Q: One methionine stands out on this target: an oily side chain on a helix crowded with glutamates and aspartates. What is the protein, and what binder faces it?

Target: MKTLFDYQVACRRDDNGSFAAYAPALTGCHAIGETPEAAQSELHHVFDMIVEEYREQGKPLPADDDLPPARSG
Starting antibody, heavy-chain then light-chain: VH: EVQLVESGGSVVQPGRALRLSCAASGITLSKKPLYWVRQAPGKGLEWLGYINGRNGYTYYADSVKGRFTISRDNSKNTLYLQMNSLRIEDTAVYYCAKIPFPAVADPNSKNVWGQGTTVTVSS VL: QSVLTQPRSVSGSPGQSVTISCTGTSSDVGYLDYVSWYQQHPGKAPKFMIYDVSKRRSGVPDRFSGSKSGNTASLIISGLQAEDEADYYCSSEGPGLIRVFGGGTQLTVL

Modelled complex:
């Protein structure tokens, strides 16, 4: 079973001083927090919800090397 | 068949509290994230927050953070919205909903909303 | 507090086409990845119509279509019918799996 440790995770400061944490290989797996630690903690909660939805649909989680293409603006 | 039924809406004065319920059938609340959404008269939809199905983590919109609390009772398969310090602008129809995540949606994905329960805050 | 901007109202005649726009205005919630569209008739809960920008849910007529360009998503309704008269909301997913809704557009079929 994959965990969030199986994914590359980034954490960056936003324009408003908050922090964003995300796993690029998992669409929608991103979270905001007042500190890097809070953002990463919220990311774990987001990851848990995403995993449960994949399980409900009977679909395998994407591998970390299945990175989505860069978002177009 | 998944069904969500809201209840507990009433007319209350500003500053009072009210608890809404959402009874679920066809899904197990301890496994599904559920959302509260409201719609003021003549206005659009406003997302209020959710509860994580697995660990009960809650997250709130800024407009209600600190005043509203989402919880659940797994033995009753029921979701709650505790609303404190109610204001006139909290007047709305309140919905609970299961909304599909985009990454796993397909043409048959269920988007389930209850019928709504009406809260009127009036002095 | 909507960060997705929609026109307040649009109108069209039966058989015509209308376009309802949805424009993001903030990096917090303005991304239009996985935009969804909902239809709401008076007194009813919203009905999920379009997901992932342009994909129709089962049972939705193909005269409803969606697209995105830059920071604007569009719902196009061709061959307008009387029953299309309703409110339409765009929705997007933001950080933390939050849901953001546009302010809604009232479609009148004249």
């Amino acid at each position: 079973m994959k965990t969030l440790f199986d994914y590359q995770v980034a954490c960056r400061r936003d324009d408003n001083g908050s922090f964003a944490a995300y796993a690029p290989a998992l669409t929608g797996c991103h979270a905001i927090g007042e500190t890097p630690e809070a953002a990463q903690s919220e990311l774990h909660h987001v990851f848990d919800m995403i995993v449960e939805e994949y399980r409900e649909q009977g679909k395998p989680l994407p591998a970390d090397d299945d990175l989505p293409p860069a978002r177009s603006g | 068949e998944v069904q969500l039924v809201e209840s507990g809406g009433s007319v209350v004065q500003p500053g009072r509290a009210l608890r809404l319920s959402c009874a679920a059938s066809g899904i197990t609340l301890s496994k599904k994230p559920l959302y509260w959404v409201r719609q003021a008269p003549g206005k659009g939809l406003e997302w209020l927050g959710y509860i994580n199905g697995r660990n009960g983590y809650t997250y709130y919109a800024d407009s209600v953070k600190g005043r509203f609390t989402i919880s659940r009772d797994n033995s009753k398969n029921t979701l709650y919205l505790q609303m404190n310090s109610l204001r006139i602008e909290d007047t709305a129809v309140y919905y609970c909903a299961k909304i599909p995540f985009p990454a796993v949606a397909d043409p048959n994905s269920k988007n389930v909303w209850g019928q709504g329960t009406t809260v009127t805050v009036s002095s | 507090q909507s960060v997705l901007t929609q026109p307040r109202s649009v109108s069209g005649s039966p058989g015509q086409s209308v376009t309802i726009s949805c424009t993001g205005t903030s990096s917090d919630v303005g991304y239009l990845d996985y935009v969804s569209w909902y239809q709401q008739h008076p007194g009813k809960a919203p009905k999920f119509m379009i997901y992932d920008v342009s994909k129709r849910r089962s049972g939705v007529p193909d005269r409803f279509s969606g697209s995105k360009s830059g920071n604007t998503a569009s719902l196009i309704i061709s061959g307008l019918q009387a029953e299309d008269e309703a409110d339409y909301y765009c929705s997007s997913e933001g950080p933390g799996l939050i849901r953001v809704f546009g302010g809604g557009t009232q479609l009148t079929v004249l």

A: It is a HicB family antitoxin from the PVC group of bacteria, and the methionine is Met49. The binder is an antibody Fv, numbered sequentially along each chain. Its heavy-chain lies mostly along the acidic helix, while its light-chain reaches the strand at His30 to Ile32 and the helix near Val46. Everything here, shapes and rankings alike, is computed from predicted structures judged at the interface; nothing is measured.

Q: Take the first mutant, with the edit heavy-chain Pro102 to Leu. Pro102 sits in CDR-H3 and has no steady contact with the target. What happens?

A: It ranks far higher than the starting design, so Leu102 is carried forward. The new leucine has no steady target contact either, so the contacts don't explain the gain. Perhaps losing proline's rigid ring lets the loop settle better.

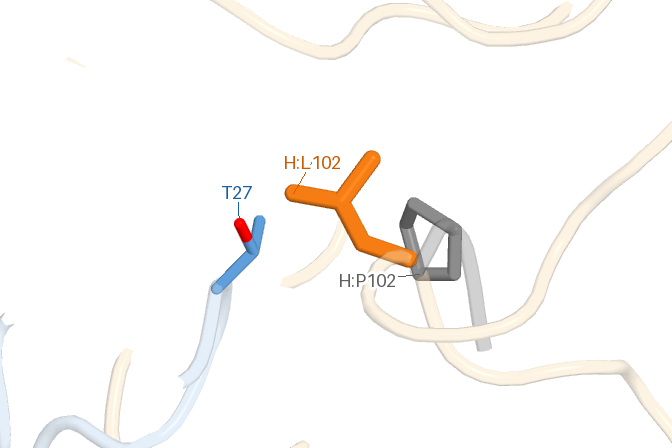
Close-up of heavy-chain Pro102 to Leu near target Thr27, with the old side chain gray, the new one orange and the target blue. These views use one predicted model apiece and draw its polar contacts as dashes; the text counts only contacts that most of the models share.

Q: Next is heavy-chain Val104 to Leu, also in CDR-H3. Val104 lies against target Glu53, Tyr54 and Gln57, and its backbone hydrogen-bonds to target Lys59. Does one extra carbon matter?

A: The modelled interaction gets stronger, and Leu104 joins the best design so far. Leucine now touches target Ile50 as well as Glu53 and Tyr54, and its backbone hydrogen bond moves to Gln57. The likely reason is size: the longer oily side chain can reach oily Ile50.

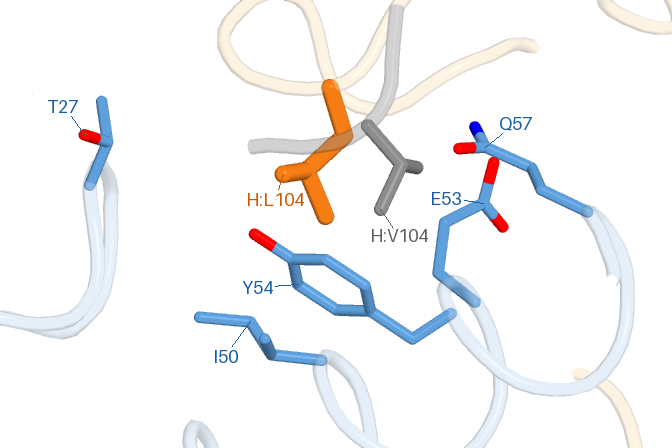
Close-up of heavy-chain Val104 to Leu, with target Thr27, Ile50, Glu53, Tyr54 and Gln57.

Q: Now two edits together: heavy-chain Pro33 to Ile in CDR-H1, and heavy-chain Asp106 to Gly in CDR-H3. Pro33 rests on target Met49, and Asp106 forms a salt bridge with target Lys59. How does the pair fare?

A: This mutant underperforms the best design so far in silico, so neither edit is kept. Ile33 touches Met49 and adds target Glu52, but Gly106 holds nothing, and Leu104 loses Ile50. Glycine has no charge to offer Lys59, which may account for the drop, though the pair doesn't separate the two edits.

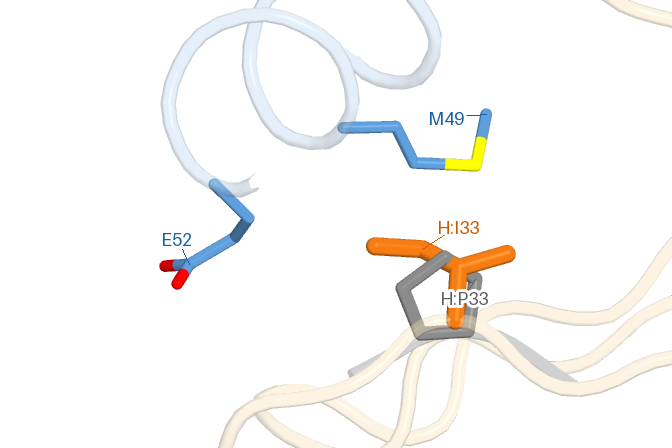
Close-up of heavy-chain Pro33 to Ile, with target Met49 and Glu52.

Q: Another pair: heavy-chain Ala103 to Ile in CDR-H3, and light-chain Asp33 to Ser in CDR-L1. Ala103 nestles against target Thr27, while Asp33 makes a salt bridge with target Arg71. Is this an improvement?

A: No, it ranks far lower, and the design stays as it was. The model places neither new side chain reliably, so there are no new contacts to read. Isoleucine may be too bulky where alanine sits, but the loss of Asp33's charge is an equally open suspect here.

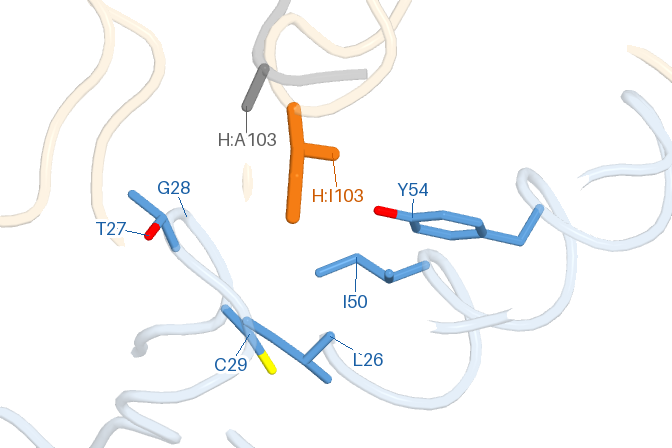
Close-up of heavy-chain Ala103 to Ile, with target Leu26, Thr27, Gly28, Cys29, Ile50 and Tyr54.

Q: Then try light-chain Asp33 alone, this time to Gln. The same salt bridge with target Arg71 is at stake. What does the ranking do?

A: It holds roughly level, and the edit is not adopted. Gln33 is polar but uncharged and keeps no steady contact, so the Arg71 salt bridge looks dispensable in the model. That shifts some suspicion for the previous mutant toward Ile103, without proving it, since serine is not glutamine.

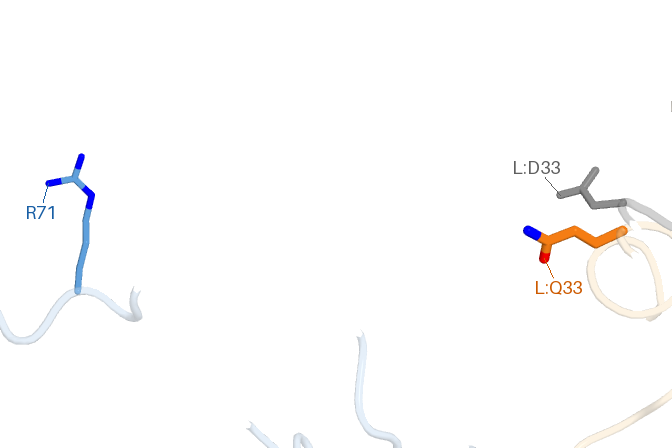
Close-up of light-chain Asp33 to Gln, with target Arg71.

Q: The next mutant joins heavy-chain Lys110 to Phe, in CDR-H3, with light-chain Leu97 to Glu, in CDR-L3. Lys110 only grazes target Glu56; Leu97 sits on target Val46 and Met49. What is the result?

A: The predicted effect is strongly negative, and both edits are dropped. Neither new side chain is placed with confidence. A charged glutamate seems a poor replacement for an oily leucine beside Val46 and Met49, but this mutant alone can't assign the blame.

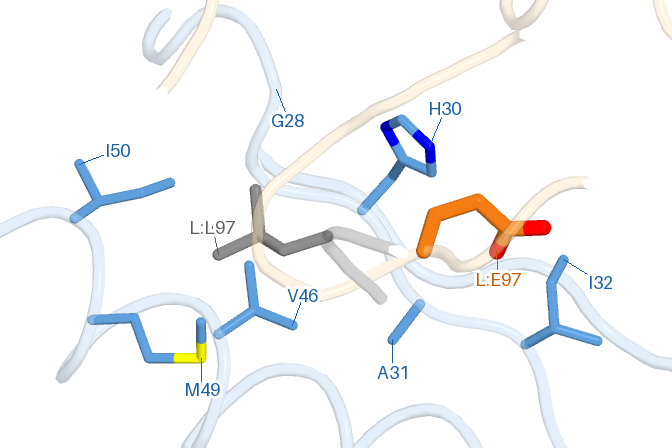
Close-up of light-chain Leu97 to Glu, with target Gly28, His30, Ala31, Ile32, Val46, Met49 and Ile50.

Q: What about heavy-chain Lys98 to Trp in CDR-H3? Lys98 makes salt bridges with target Glu53 and Glu56, so this edit swaps charge for a large aromatic ring.

A: The ranking barely moves, and Lys98 stays. Trp98 has no steady target contact, yet its neighbors shift: heavy-chain Lys31 reaches Glu56, Phe101 takes up Ile50, and Leu104 trades Ile50 for Gln57. These new contacts may offset the lost charge pairs.

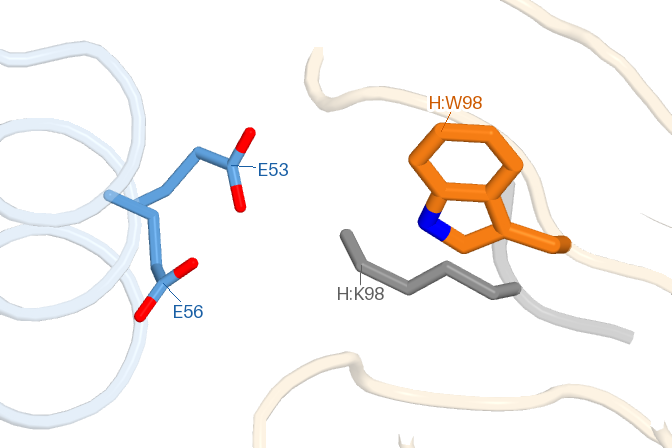
Close-up of heavy-chain Lys98 to Trp, with target Glu53 and Glu56.

Q: Consider heavy-chain Tyr57 to Pro, in CDR-H2, together with light-chain Gly30 to Tyr, in CDR-L1. Tyr57 hydrogen-bonds to target Glu42 and lies on His45; Gly30 touches nothing steadily. Better or worse?

A: Far worse by the predicted ranking, so both edits are set aside. Pro57 still touches Glu42 and His45 but has no hydroxyl to keep the hydrogen bond, a plausible part of the loss. Tyr30 finds no steady contact, and Leu104 lets go of Ile50. Heavy-chain Lys31 and Lys32 gain contacts with Glu52 and Glu53, evidently not enough. The two edits remain unseparated.

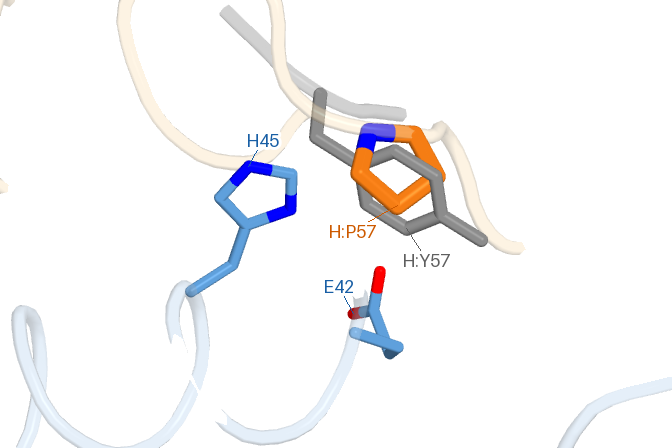
Close-up of heavy-chain Tyr57 to Pro, the old binder laid onto the new pose, with target Glu42 and His45.

Q: Back to heavy-chain Lys98, now to Phe. The salt bridges with target Glu53 and Glu56 are again on the line. Does a smaller ring change the picture?

A: Hardly: the mutant ranks about even with the best design so far, which keeps its lysine. Phe98 makes no steady contact, and Lys31, Phe101 and Leu104 rearrange just as they do with tryptophan. The salt bridge from Asp106 to target Lys59 also disappears. Compensation by neighbors is again the likely reading.

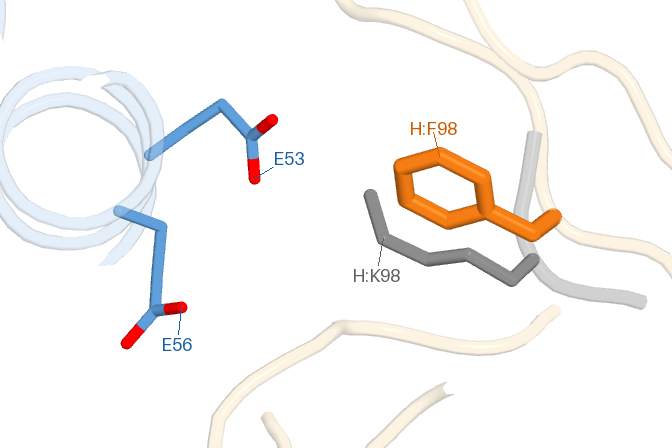
Close-up of heavy-chain Lys98 to Phe, with target Glu53 and Glu56.

Q: On the light-chain, the edit is Pro95 to Trp in CDR-L3. Pro95 rests on target His30, Ala31 and Ile32. Could a big aromatic cover more of that strand?

A: The mutant ranks far lower, so Pro95 remains. Trp95 touches Ala20, His30 and Ile32, but the whole binding pose shifts. Phe101 gains Ile50, while Lys98 loses both its salt bridges and Asp106 loses Lys59. Tryptophan is probably too bulky for the space a compact proline fills.

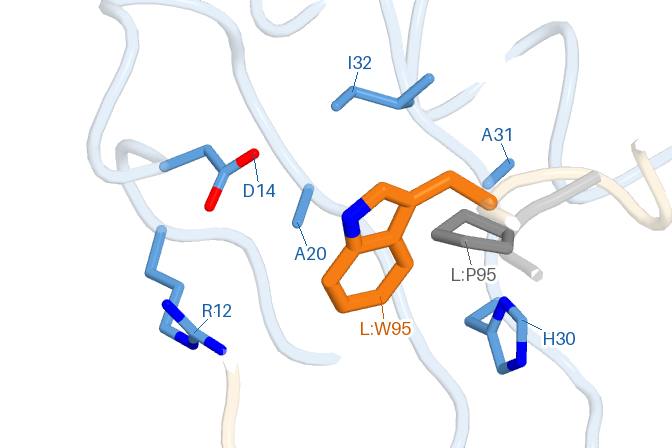
Close-up of light-chain Pro95 to Trp, with target Arg12, Asp14, Ala20, His30, Ala31 and Ile32.

Q: Here is one away from the target: light-chain Arg57 to Pro, in CDR-L2. Arg57 has no steady target contact. Does it matter?

A: Greatly, in the model: the interaction gets much weaker, and the edit is rejected. Pro57 touches nothing steadily either, but elsewhere Lys98 loses Glu53, Leu104 loses Ile50 and Asp106 loses Lys59. Direct contacts can't explain this; proline's rigidity may disturb the light-chain locally.

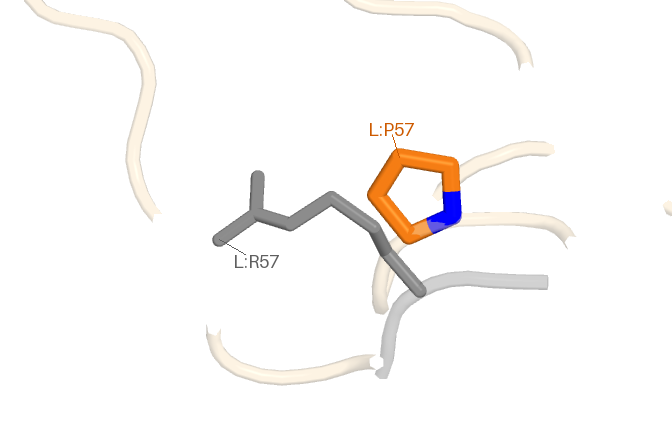
Close-up of light-chain Arg57 to Pro, where no target residue is near enough to be drawn.

Q: Can light-chain Leu97 to Glu be judged by itself? The leucine still sits on target Val46 and Met49.

A: Yes, and alone it underperforms by a wide margin in silico, so Leu97 stays. Glu97 isn't placed reliably. The likely reason is that a negative charge suits neither the oily pair nor the acidic helix around it. This edit is therefore enough to sink a design, whatever Phe110 adds in the earlier pair.

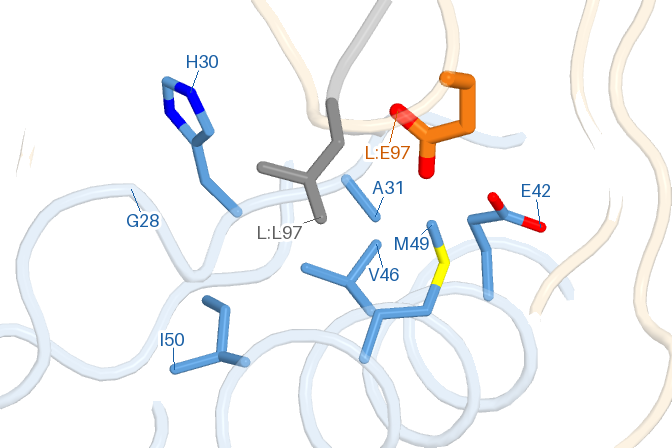
Close-up of light-chain Leu97 to Glu, laid onto the earlier design's pose, with target Gly28, His30, Ala31, Glu42, Val46, Met49 and Ile50.

Q: If tryptophan is large for light-chain position 95, what of Pro95 to Asn? The contacts at stake are again target His30, Ala31 and Ile32.

A: The predicted effect is again strongly negative, and proline is retained. Asn95 keeps only Ile32. Heavy-chain Pro33 and Phe101 pick up new contacts, but Asn52 loses Met49, Tyr57 its hydrogen bond to Glu42, and Lys98 its salt bridge with Glu53. Asparagine is small enough, but its polar side chain probably suits Ala31 and Ile32 poorly.

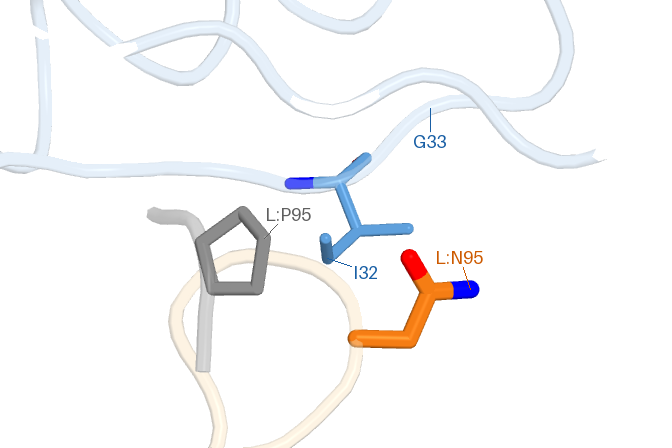
Close-up of light-chain Pro95 to Asn, the old binder laid onto the new pose, with target Ile32 and Gly33.

Q: A gentle-looking edit follows: light-chain Asp52 to Glu, in CDR-L2. The charge is unchanged, and Asp52 has no steady target contact. Is it neutral?

A: Not at all; it ranks far lower and is not kept. The model can't settle the new glutamate's position, and the contacts don't explain the size of the drop.

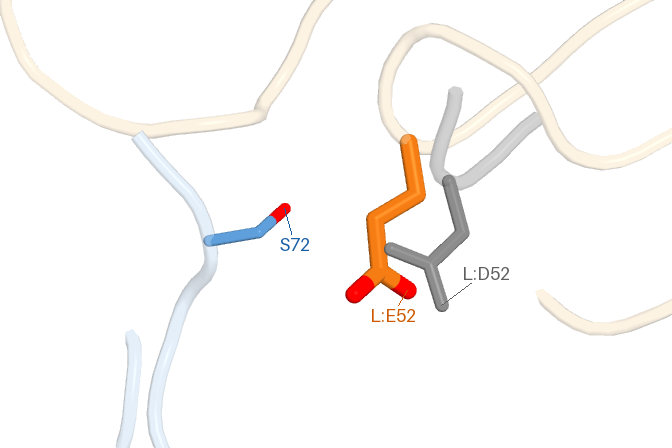
Close-up of light-chain Asp52 to Glu, with target Ser72.

Q: And heavy-chain Lys110 to Leu, in CDR-H3, without a partner edit? Lys110 just brushes target Glu56.

A: The mutant ranks lower, though not drastically, and Lys110 stays. Leu110 has no steady contact, and Leu104 loses Ile50. Leucine gives up a positive charge near an acidic residue, which may be the cause.

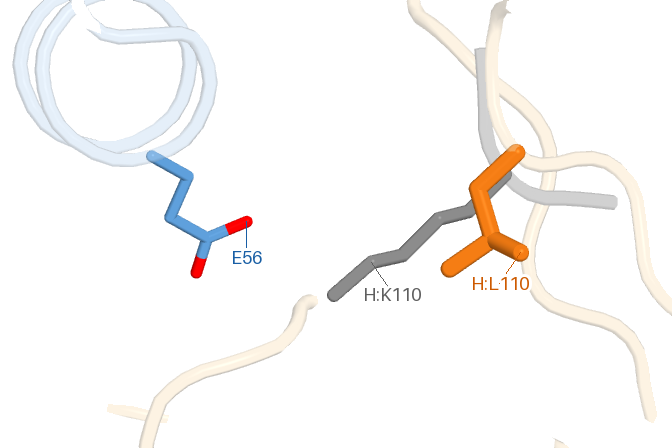
Close-up of heavy-chain Lys110 to Leu, with target Glu56.

Q: Heavy-chain Pro33 to Ile returns, now paired with Tyr59 to Lys in CDR-H2. Pro33 rests on target Met49, and Tyr59 only skims target Glu42. What does this combination do?

A: It far outperforms the best design so far in silico, and both edits are carried forward. Ile33 touches Met49 and Glu52, and Lys59 forms a salt bridge with Glu42. Tyr57 also reaches Met49, and Phe101's backbone hydrogen-bonds to Glu53. Opposite charges meeting at Glu42 are a likely contributor, but neither edit is tested alone.

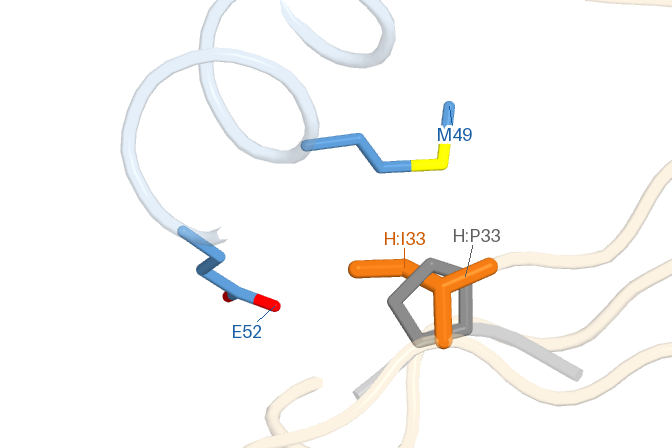
Close-up of heavy-chain Pro33 to Ile, with target Met49 and Glu52.

Q: Which design comes out on top overall?

A: This last one, with heavy-chain Ile33, Lys59, Leu102 and Leu104 and an unedited light-chain. It ranks far above the start, and its interface is predicted with confidence.

Final antibody, heavy-chain then light-chain: VH: EVQLVESGGSVVQPGRALRLSCAASGITLSKKILYWVRQAPGKGLEWLGYINGRNGYTKYADSVKGRFTISRDNSKNTLYLQMNSLRIEDTAVYYCAKIPFLALADPNSKNVWGQGTTVTVSS VL: QSVLTQPRSVSGSPGQSVTISCTGTSSDVGYLDYVSWYQQHPGKAPKFMIYDVSKRRSGVPDRFSGSKSGNTASLIISGLQAEDEADYYCSSEGPGLIRVFGGGTQLTVL

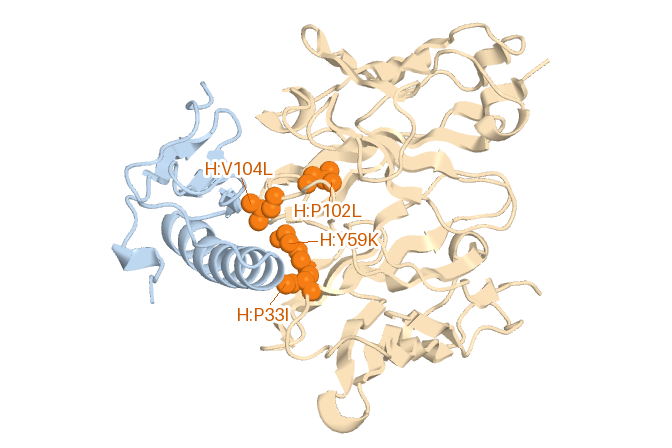
The whole final complex, with the target pale blue, the binder pale orange and the side chains that differ from the start shown as orange spheres.

Q: So what does this target want from a binder?

A: The predictions favor oily side chains around Met49 and positive ones beside the helix's acids. On the light-chain, position 97 needs an oily residue such as leucine against Val46 and Met49, and glutamate is to be avoided. Position 95 favors compact, nonpolar proline over bulky tryptophan or polar asparagine.

On the heavy-chain, Leu104 is preferred to valine, and Leu102 to proline for reasons the contacts don't show. Lys59 opposite Glu42 looks promising, as does Ile33 on Met49, but their shares of the gain are unresolved. Lysine beats leucine at 110, yet at 98 aromatic rings do about as well, so not every salt bridge is essential. Keeping Ala103, Tyr57 and Asp106 seems prudent, though the evidence comes only from paired edits.

Finally, light-chain Asp52 and Arg57 are best left alone: an edit can be costly in the model even where nothing touches the target.